Side-chain preferences of an antibody against a DUF1330 protein

The target is a DUF1330 domain-containing protein from Rhodobacterales. Its site combines an acidic loop and the helix that follows it, a proline-alanine patch, and the end of a second helix.

Target sequence: MSDTNPVYMIVMLEIDDMPTFFEDYANPLQAIHARHGVEVLAATPAPTVLEGDYTKSFTVLLKFASAEVHAEWWADPDYQPLRKRRHELTNTDTSLAMVVPTFTP

The binder is an antibody Fv with a heavy chain (HC) and a light chain (LC).

Starting sequences: VH: QITLKESGPTLVKPTQTLTLTCTVSGFSLTNANVHWIRQPPGKALEWLGVILRIGITKYNAAFMSRLTITKDNSKNQVVLTMNNMDPVDTATYYCARKGQFKSWIDYWGQGTLVTVSS VL: DIQMTQSPSSLSASVGDRVTITCKASQDIGFLLAWYQQKPGKAPKLLIYDASKLQTGVPDRFSGSGYGTDFTFTISSLQPEDIATYFCQQSKANPRTFGQGTKLEIK

In silico complex, binder last:
Amino acid sequence: MSDTNPVYMIVMLEIDDMPTFFEDYANPLQAIHARHGVEVLAATPAPTVLEGDYTKSFTVLLKFASAEVHAEWWADPDYQPLRKRRHELTNTDTSLAMVVPTFTP
Amino acid sequence: QITLKESGPTLVKPTQTLTLTCTVSGFSLTNANVHWIRQPPGKALEWLGVILRIGITKYNAAFMSRLTITKDNSKNQVVLTMNNMDPVDTATYYCARKGQFKSWIDYWGQGTLVTVSS
Amino acid sequence: DIQMTQSPSSLSASVGDRVTITCKASQDIGFLLAWYQQKPGKAPKLLIYDASKLQTGVPDRFSGSGYGTDFTFTISSLQPEDIATYFCQQSKANPRTFGQGTKLEIK
């Protein structure tokens, strides 16, 4: 019984400087994604907003094979300096990051 | 009122080091990124680099071996240093502001013409 | 580097004419494009940000559109004070890069 259901991470960022964000965070993060088998399902500065006001500058949807894989990725020692840099380059008061389980009706 | 003003020498000899100071007013350097951009006579603008509000610097690879940008938040000053000047570096040099969490440069200094000649 | 190709390089038009200038990016930049007006001997002035948004205090005869690689700047009814060089600038990647400019003159 290990639970192998995927989990998804939804990230909505207000970014200070887009080029620096990619150079210092998003680009080097790809190697960590590869190490943990993380899938980037969507990453866009321009989602289609169907209802409500959405003003974040970047929206990301990630898939992790399980909650355990997400926890390992989140705790990766190589991720910690990248996470700090992301906090420096984003508005942490208005930016959001959340993990949601696979829907099971 | 937001202002930026470039100051420094207007004439530099080849091989010398250029130092320009951008003095800002009406905002804090802890809340804005400052870019250095130049315009050679009759040519397109060229981005040199940026110093972010948090002190991170990024440089155009074409210039990075001889370019340094620093700042002193308490003095409201951003400093461009460019080594080994050449006549092709003759240009009007601008400092410019990008506000926190904006994607665009919104305020420019008036610029200073720097001529590099023997 | 992302190359910004602007056209035309110069343009002559009459007061009241509709003026259109284009920029093409060598890579997808989303909407991370700004348009500037530069008069002789003056610093550039921001007109349009995020491809289509009008900067505060800029007359509404100026507009911008586009997404990805193809961008358009429009003056709906040219005025005498609009004589300037206009250029685009991308902020998707460093180095930030600029279009070569369009020199606009009144006939």
């Amino acid at each position: 019984m290990s639970d192998t259901n995927p989990v998804y991470m939804i990230v909505m960022l207000e970014i200070d400087d887009m080029p620096t964000f990619f150079e210092d965070y998003a680009n080097p993060l790809q190697a960590i994604h590869a190490r943990h088998g993380v899938e980037v399902l969507a990453a866009t500065p321009a989602p289609t907003v169907l209802e409500g006001d959405y003003t974040k500058s970047f929206t990301v949807l990630l898939k992790f094979a399980s909650a355990e894989v997400h926890a390992e990725w989140w705790a990766d020692p190589d991720y910690q300096p990248l996470r700090k840099r992301r906090h420096e380059l984003t508005n942490t008061d208005t930016s959001l990051a959340m993990v949601v389980p696979t829907f099971t009706p | 009122q937001i202002t930026l003003k470039e100051s420094g020498p207007t004439l530099v000899k080849p091989t010398q080091t250029l130092t320009l100071t951008c003095t800002v007013s009406g905002f804090s350097l802890t809340n804005a990124n400052v870019h250095w951009i130049r315009q050679p006579p009759g040519k397109a603008l060229e981005w040199l680099g940026v110093i972010l509000r948090i002190g991170i610097t990024k440089y155009n690879a074409a210039f990075m071996s001889r370019l340094t940008i620093t700042k002193d938040n308490s003095k409201n000053q951003v400093v461009l240093t460019m080594n080994n000047m050449d006549p092709v570096d003759t240009a009007t040099y601008y400092c410019a502001r990008k506000g926190q969490f904006k994607s665009w440069i919104d305020y420019w200094g008036q610029g200073t013409l720097v001529t590099v000649s023997s | 580097d992302i190359q910004m190709t602007q056209s035309p390089s110069s343009l002559s038009a009459s007061v009241g004419d509709r003026v259109t200038i284009t920029c093409k990016a060598s890579q997808d930049i989303g909407f991370l494009l700004a348009w500037y007006q530069q008069k002789p001997g003056k610093a550039p002035k921001l007109l349009i940000y995020d491809a289509s948004k009008l900067q505060t205090g800029v007359p509404d005869r100026f507009s911008g559109s586009g997404y990805g690689t193809d961008f358009t700047f429009t003056i709906s009814s040219l005025q005498p004070e609009d004589i300037a060089t206009y250029f685009c600038q991308q902020s998707k990647a460093n180095p930030r890069t600029f279009g070569q400019g369009t020199k606009l003159e009144i006939k």

All structures and outcomes described here are computed predictions, and none has been measured. Each chain is numbered sequentially; binder residues carry HC or LC, and unprefixed residues belong to the target.

At the start, HC Arg53 and HC Lys98 form salt bridges with Asp16, LC Arg96 with Asp17, and HC Lys58 with Glu23 and Asp24. HC Phe101 lies against Glu14, Asp16, Thr90 and Asn91, while LC Phe31 covers Pro45 and Ala46. Each mutant is compared with the parent, the best design so far, and only improvements are carried forward.

Should LC G30M be adopted, the target is predicted to be held about as tightly. The glycine in CDR-L1 has no steady contact, whereas methionine reaches Pro45, an addition apparently too small to matter alone.

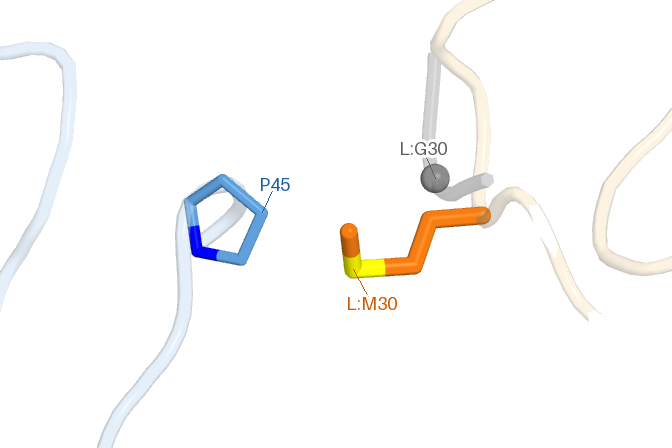
LC G30M near Pro45, with the old side chain gray, the new one orange and target residues blue. The close-ups each come from a single predicted structure, whose polar contacts are dashed; the text counts only contacts that most of the models share.

Assuming the binder acquires LC S91Y, the modelled complex is about as stable as before. Both residues only graze Met18 and Pro19 from CDR-L3. HC Ser103 gains a hydrogen bond to the Met18 backbone, but lost packing elsewhere, including that of LC Arg96 on Pro19, may offset it.

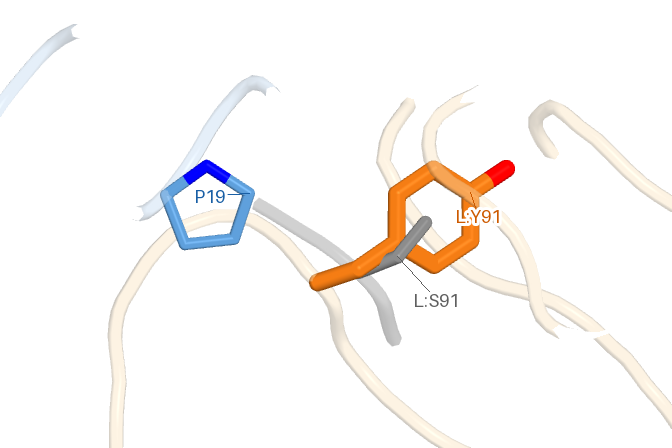
LC S91Y beside Pro19.

After LC F31N, the binder is expected to bind as before. Asparagine keeps the contact with Ala46 and gives up Pro45, which LC Leu32 now covers. The aromatic ring thus seems dispensable.

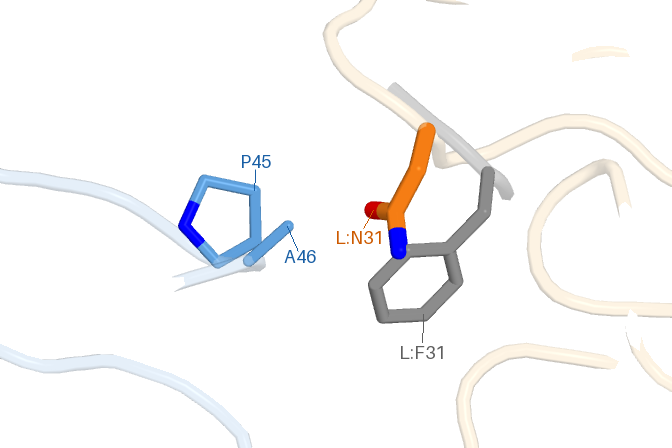
LC F31N with Pro45 and Ala46.

For LC G30M + LC F31N, predicted binding goes up, and this mutant becomes the parent. Methionine lies against Phe22 and Pro45, where glycine offered nothing, and asparagine retains Pro45 but not Ala46. LC Lys92 also meets Phe22, while LC Asn94 leaves Pro19. Since neither mutation helps alone, removing the ring may let methionine settle further onto this nonpolar patch.

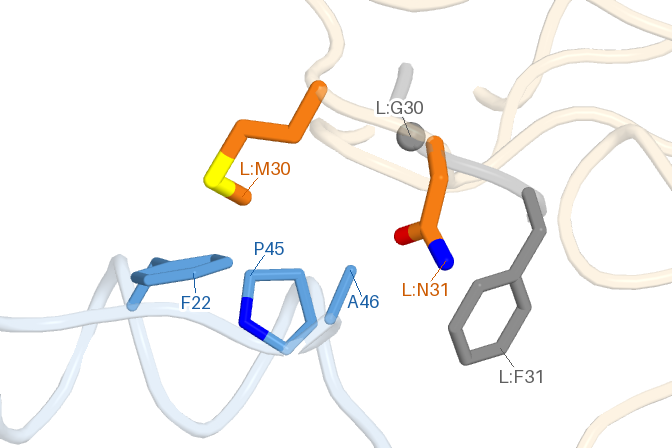
LC G30M + LC F31N with Phe22, Pro45 and Ala46.

Should HC R53G be adopted, the predicted hold on the target is essentially unchanged. Glycine removes this CDR-H2 residue's packing and salt bridge with Asp16, perhaps tolerably because HC Lys98 also pairs with that aspartate.

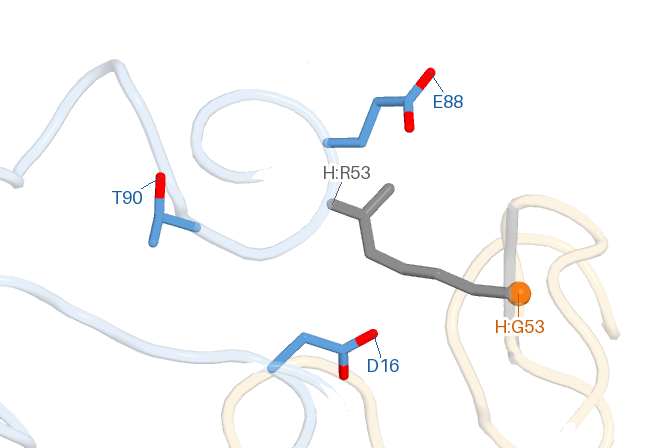
HC R53G with Asp16, Glu88 and Thr90.

Assuming the binder acquires HC K98R, the complex is predicted to be more stable, and the mutation is kept. In CDR-H3, lysine bonds to both the backbone and the carboxylate of Asp16. Arginine keeps the backbone bond but lies against Asp17 and pairs with its charge, while the HC Phe101 backbone gains a hydrogen bond to Asp16. The broad guanidinium group may fit this acidic loop better than an amine.

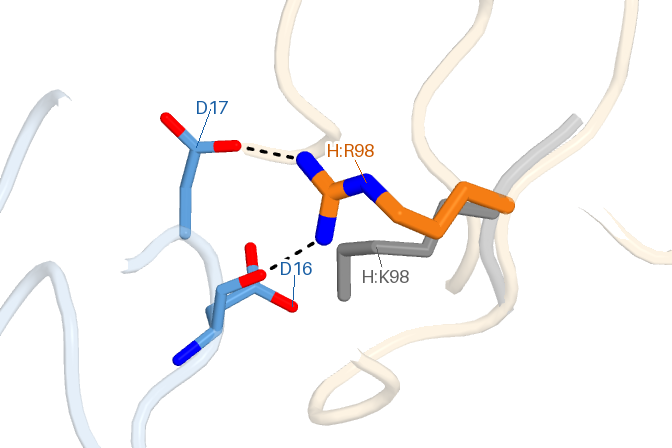
HC K98R beside Asp16 and Asp17.

After LC S91Y on this parent, the binder is expected to bind more tightly, and the tyrosine is carried forward. Where serine only brushed Met18 and Pro19, the ring now rests on Pro19. HC Ser103 bonds to the Met18 backbone, HC Arg98 adds a salt bridge to Asp16, and LC Leu32 reaches Pro45. The same mutation was neutral earlier, so its value appears to depend on the intervening changes.

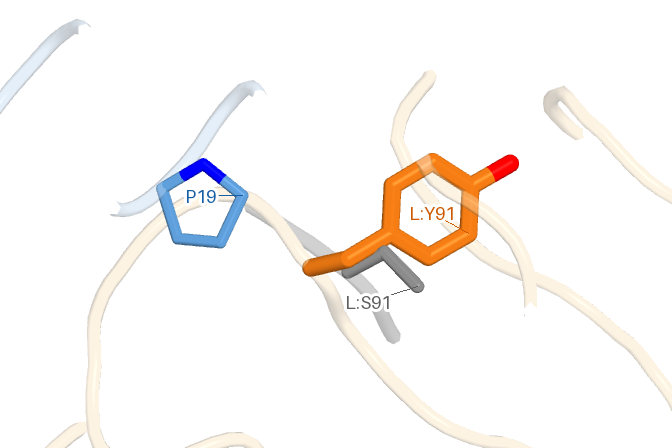
LC S91Y and the target's Pro19.

For HC I54D + HC R98T, computed binding stays about level. Threonine loses all of the arginine's contacts with Asp16 and Asp17. Aspartate exchanges packing on Glu88 for a salt bridge with Arg85, although it sits near the like charge of Glu88. A gain may cancel a loss, but the two effects cannot be separated.

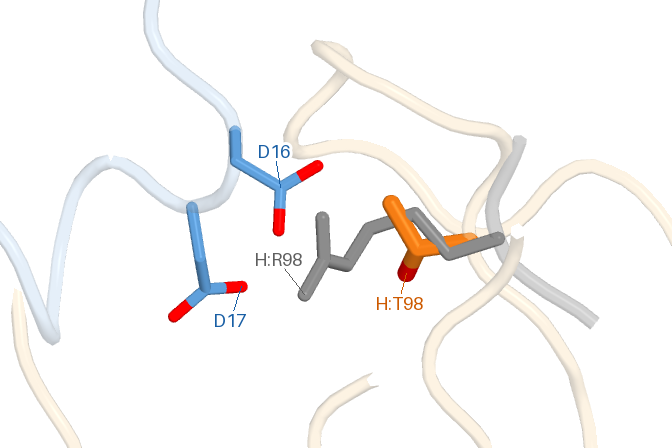
HC R98T with Asp16 and Asp17.

Should HC F101G be adopted, the target is predicted to be held more weakly. The backbone hydrogen bond to Asp16 survives, but the ring's packing against Glu14, Asp16, Thr90 and Asn91 disappears, as does the salt bridge from HC Arg98 to Asp16. Bulk here probably both fills the space between two target loops and steadies CDR-H3.

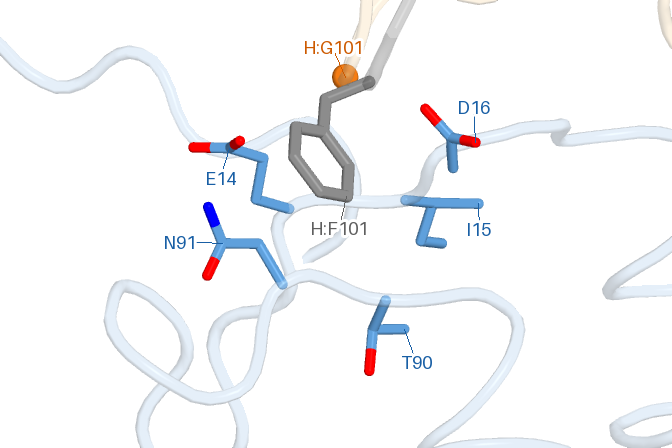
HC F101G among Glu14, Ile15, Asp16, Thr90 and Asn91.

Assuming the binder acquires HC I56L, the modelled complex remains about as stable. Leucine lies against Arg85 as isoleucine does, so the branching of this CDR-H2 side chain seems unimportant.

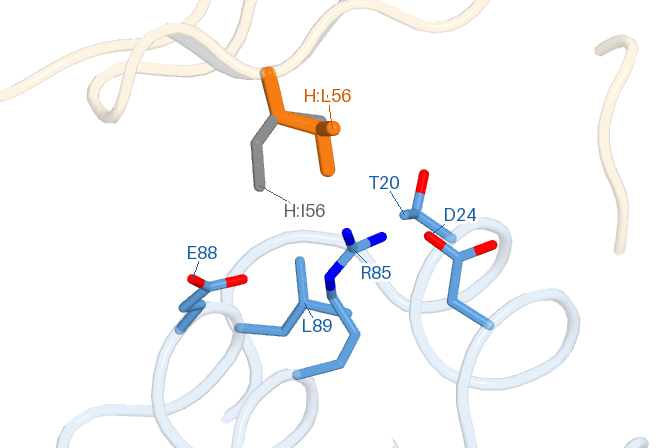
HC I56L with Thr20, Asp24, Arg85, Glu88 and Leu89.

After LC Y91Q, the binder is expected to bind more loosely. Glutamine still touches Pro19, but HC Ser103 loses its bond to Met18, and LC Asn94 loses Pro19 and Thr20. This suggests that the ring supports the surrounding interface in a way that a flexible amide cannot.

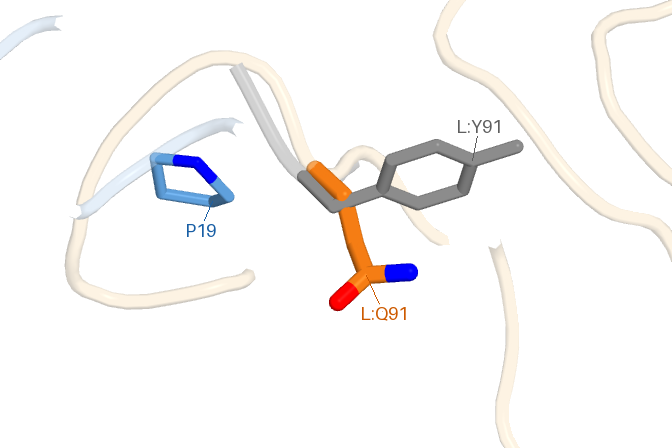
LC Y91Q beside Pro19.

For HC K58M + HC S103E, predicted binding falls sharply. Methionine keeps the lysine's contact with Thr20 but cannot form its salt bridges to Glu23 and Asp24. Glutamate retains the serine's bond to Met18 and adds contacts with Asp17, yet places a negative charge beside that aspartate. Both mutations plausibly suit an acidic surface poorly, though neither is tested alone.

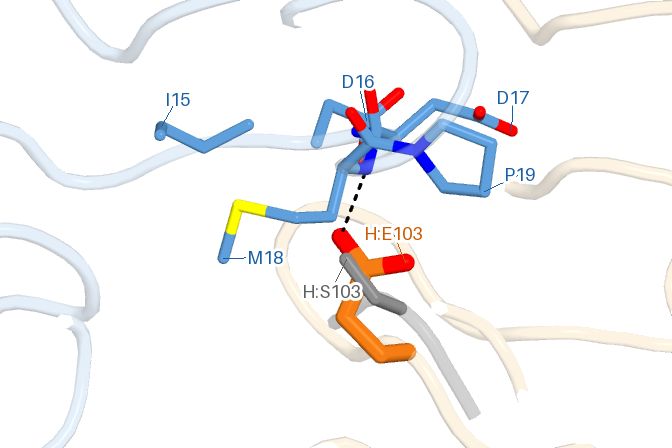
HC S103E with the target segment from Ile15 to Pro19.

Should LC Y91E be adopted, a weaker hold on the target is predicted. Glutamate preserves contact with Pro19 but brings like charge close to Asp17, and the hydrogen bonds from HC Ser103 to Met18 and HC Phe101 to Asp16 are lost. Because neutral glutamine also fares worse, loss of the ring may matter as much as repulsion.

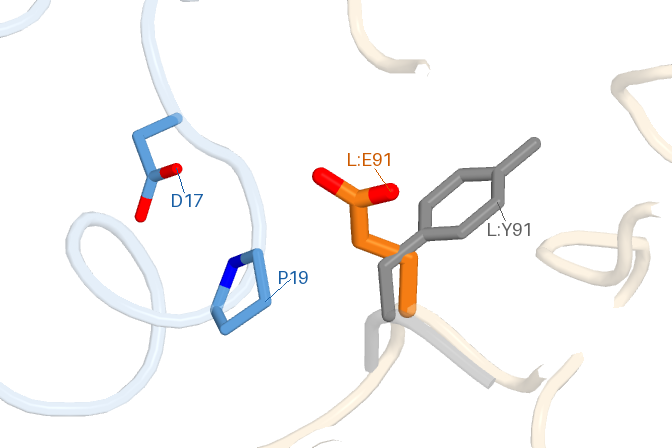
LC Y91E with Asp17 and Pro19.

Assuming the binder acquires HC R98Y + LC A93M, the complex is computed to be about as stable as the parent's. Tyrosine gives up the salt bridges but still lies against Asp17 and hydrogen-bonds to it. Methionine, like alanine, scarcely reaches Pro19. A positive charge at HC position 98 therefore appears replaceable, at least in this pairing.

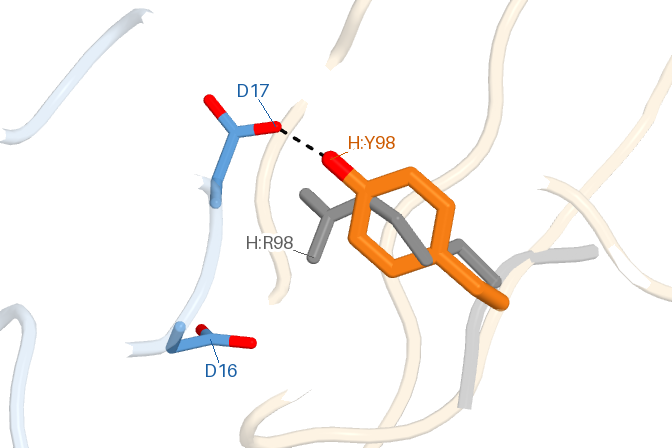
HC R98Y beside Asp16 and Asp17.

After HC F101M, the binder is expected to bind much as before. Methionine reproduces the phenylalanine's contacts and also touches Ile15. Set beside the glycine result, this points to a need for nonpolar bulk, which need not be aromatic.

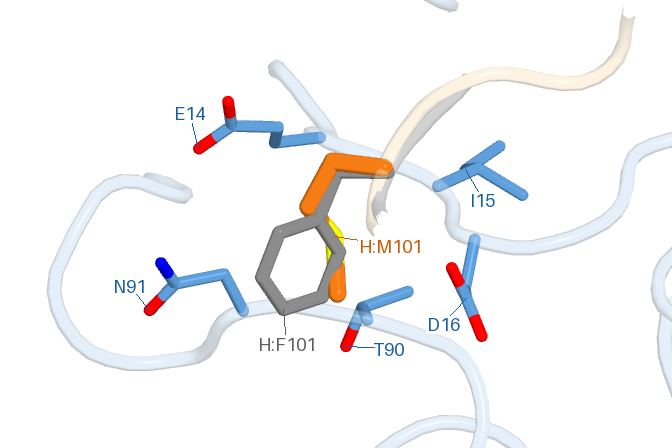
HC F101M among Glu14, Ile15, Asp16, Thr90 and Asn91.

For HC I54S + HC F101G, modelled binding goes down. Serine only skims Glu88, against which isoleucine packed, and glycine again vacates the space between the target loops. HC F101G is unfavorable by itself and could account for the decline, leaving the serine's part uncertain.

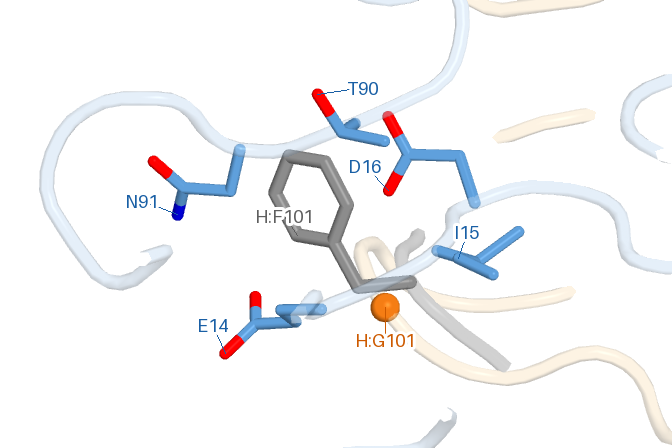
HC F101G with Glu14, Ile15, Asp16, Thr90 and Asn91.

Should HC I56D + HC G99E be adopted, the target is predicted to be held about equally tightly. Aspartate turns packing on Arg85 into a salt bridge, possibly offset by its closeness to Glu88 and by HC Ile54 leaving that residue. Glutamate, like the glycine it replaces, hardly contacts Asp16, which may be why its charge is tolerated.

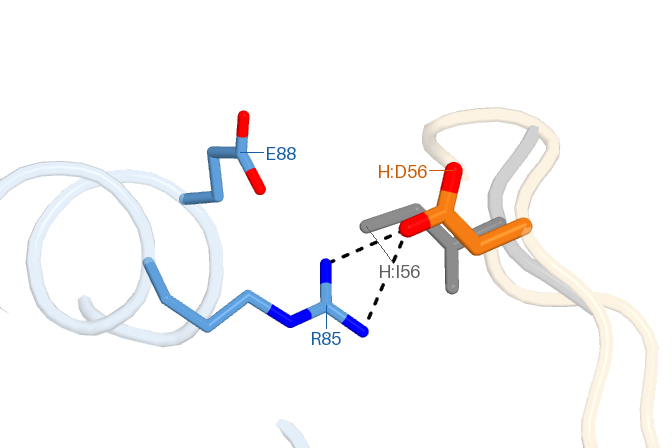
HC I56D with Arg85 and Glu88.

Assuming the binder acquires HC K58L + LC N31L, the complex is predicted to be less stable. HC Leu58 keeps Thr20 but forfeits the salt bridges to Glu23 and Asp24, while LC Leu31 keeps Pro45 and adds Ala46. LC Asn94 also loses its hydrogen bond to Glu23. The missing lysine charge is a plausible cause, although the LC mutation may contribute.

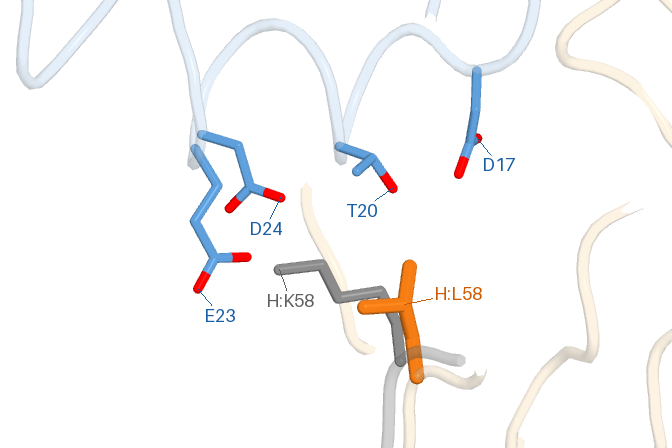
HC K58L with Asp17, Thr20, Glu23 and Asp24.

The best design of the series carries LC G30M + LC F31N + HC K98R + LC S91Y. It ranks far above the start in the predictions, and its interface is modelled with confidence.

Final sequences: VH: QITLKESGPTLVKPTQTLTLTCTVSGFSLTNANVHWIRQPPGKALEWLGVILRIGITKYNAAFMSRLTITKDNSKNQVVLTMNNMDPVDTATYYCARRGQFKSWIDYWGQGTLVTVSS VL: DIQMTQSPSSLSASVGDRVTITCKASQDIMNLLAWYQQKPGKAPKLLIYDASKLQTGVPDRFSGSGYGTDFTFTISSLQPEDIATYFCQQYKANPRTFGQGTKLEIK

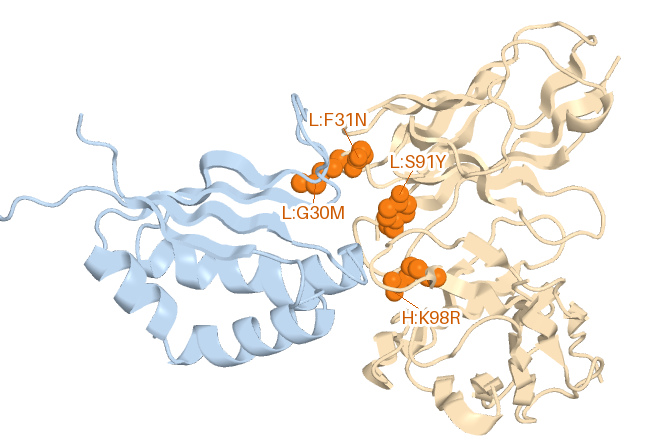
The whole final complex, with the target pale blue, the binder pale orange and side chains that differ from the start as orange spheres.

Against this target, the predictions favor large side chains around the stretch from Glu14 to Pro19. HC position 101 needs nonpolar bulk, from phenylalanine or methionine. LC position 91 does best with tyrosine once the other retained mutations are present. At HC position 98, arginine is preferred to lysine, although threonine and tyrosine are tolerated within double mutants. The patch at Phe22 and Pro45 favors LC Met30 together with LC Asn31, and HC Lys58 is best kept opposite Glu23 and Asp24, though that evidence comes only from paired mutations. HC positions 53, 54 and 56 are more permissive, and aspartate is accepted where it can pair with Arg85. The predictions argue against glycine at HC position 101, glutamine or glutamate in place of LC Tyr91, and above all against removing the charge of HC Lys58 while placing an acid beside Asp17.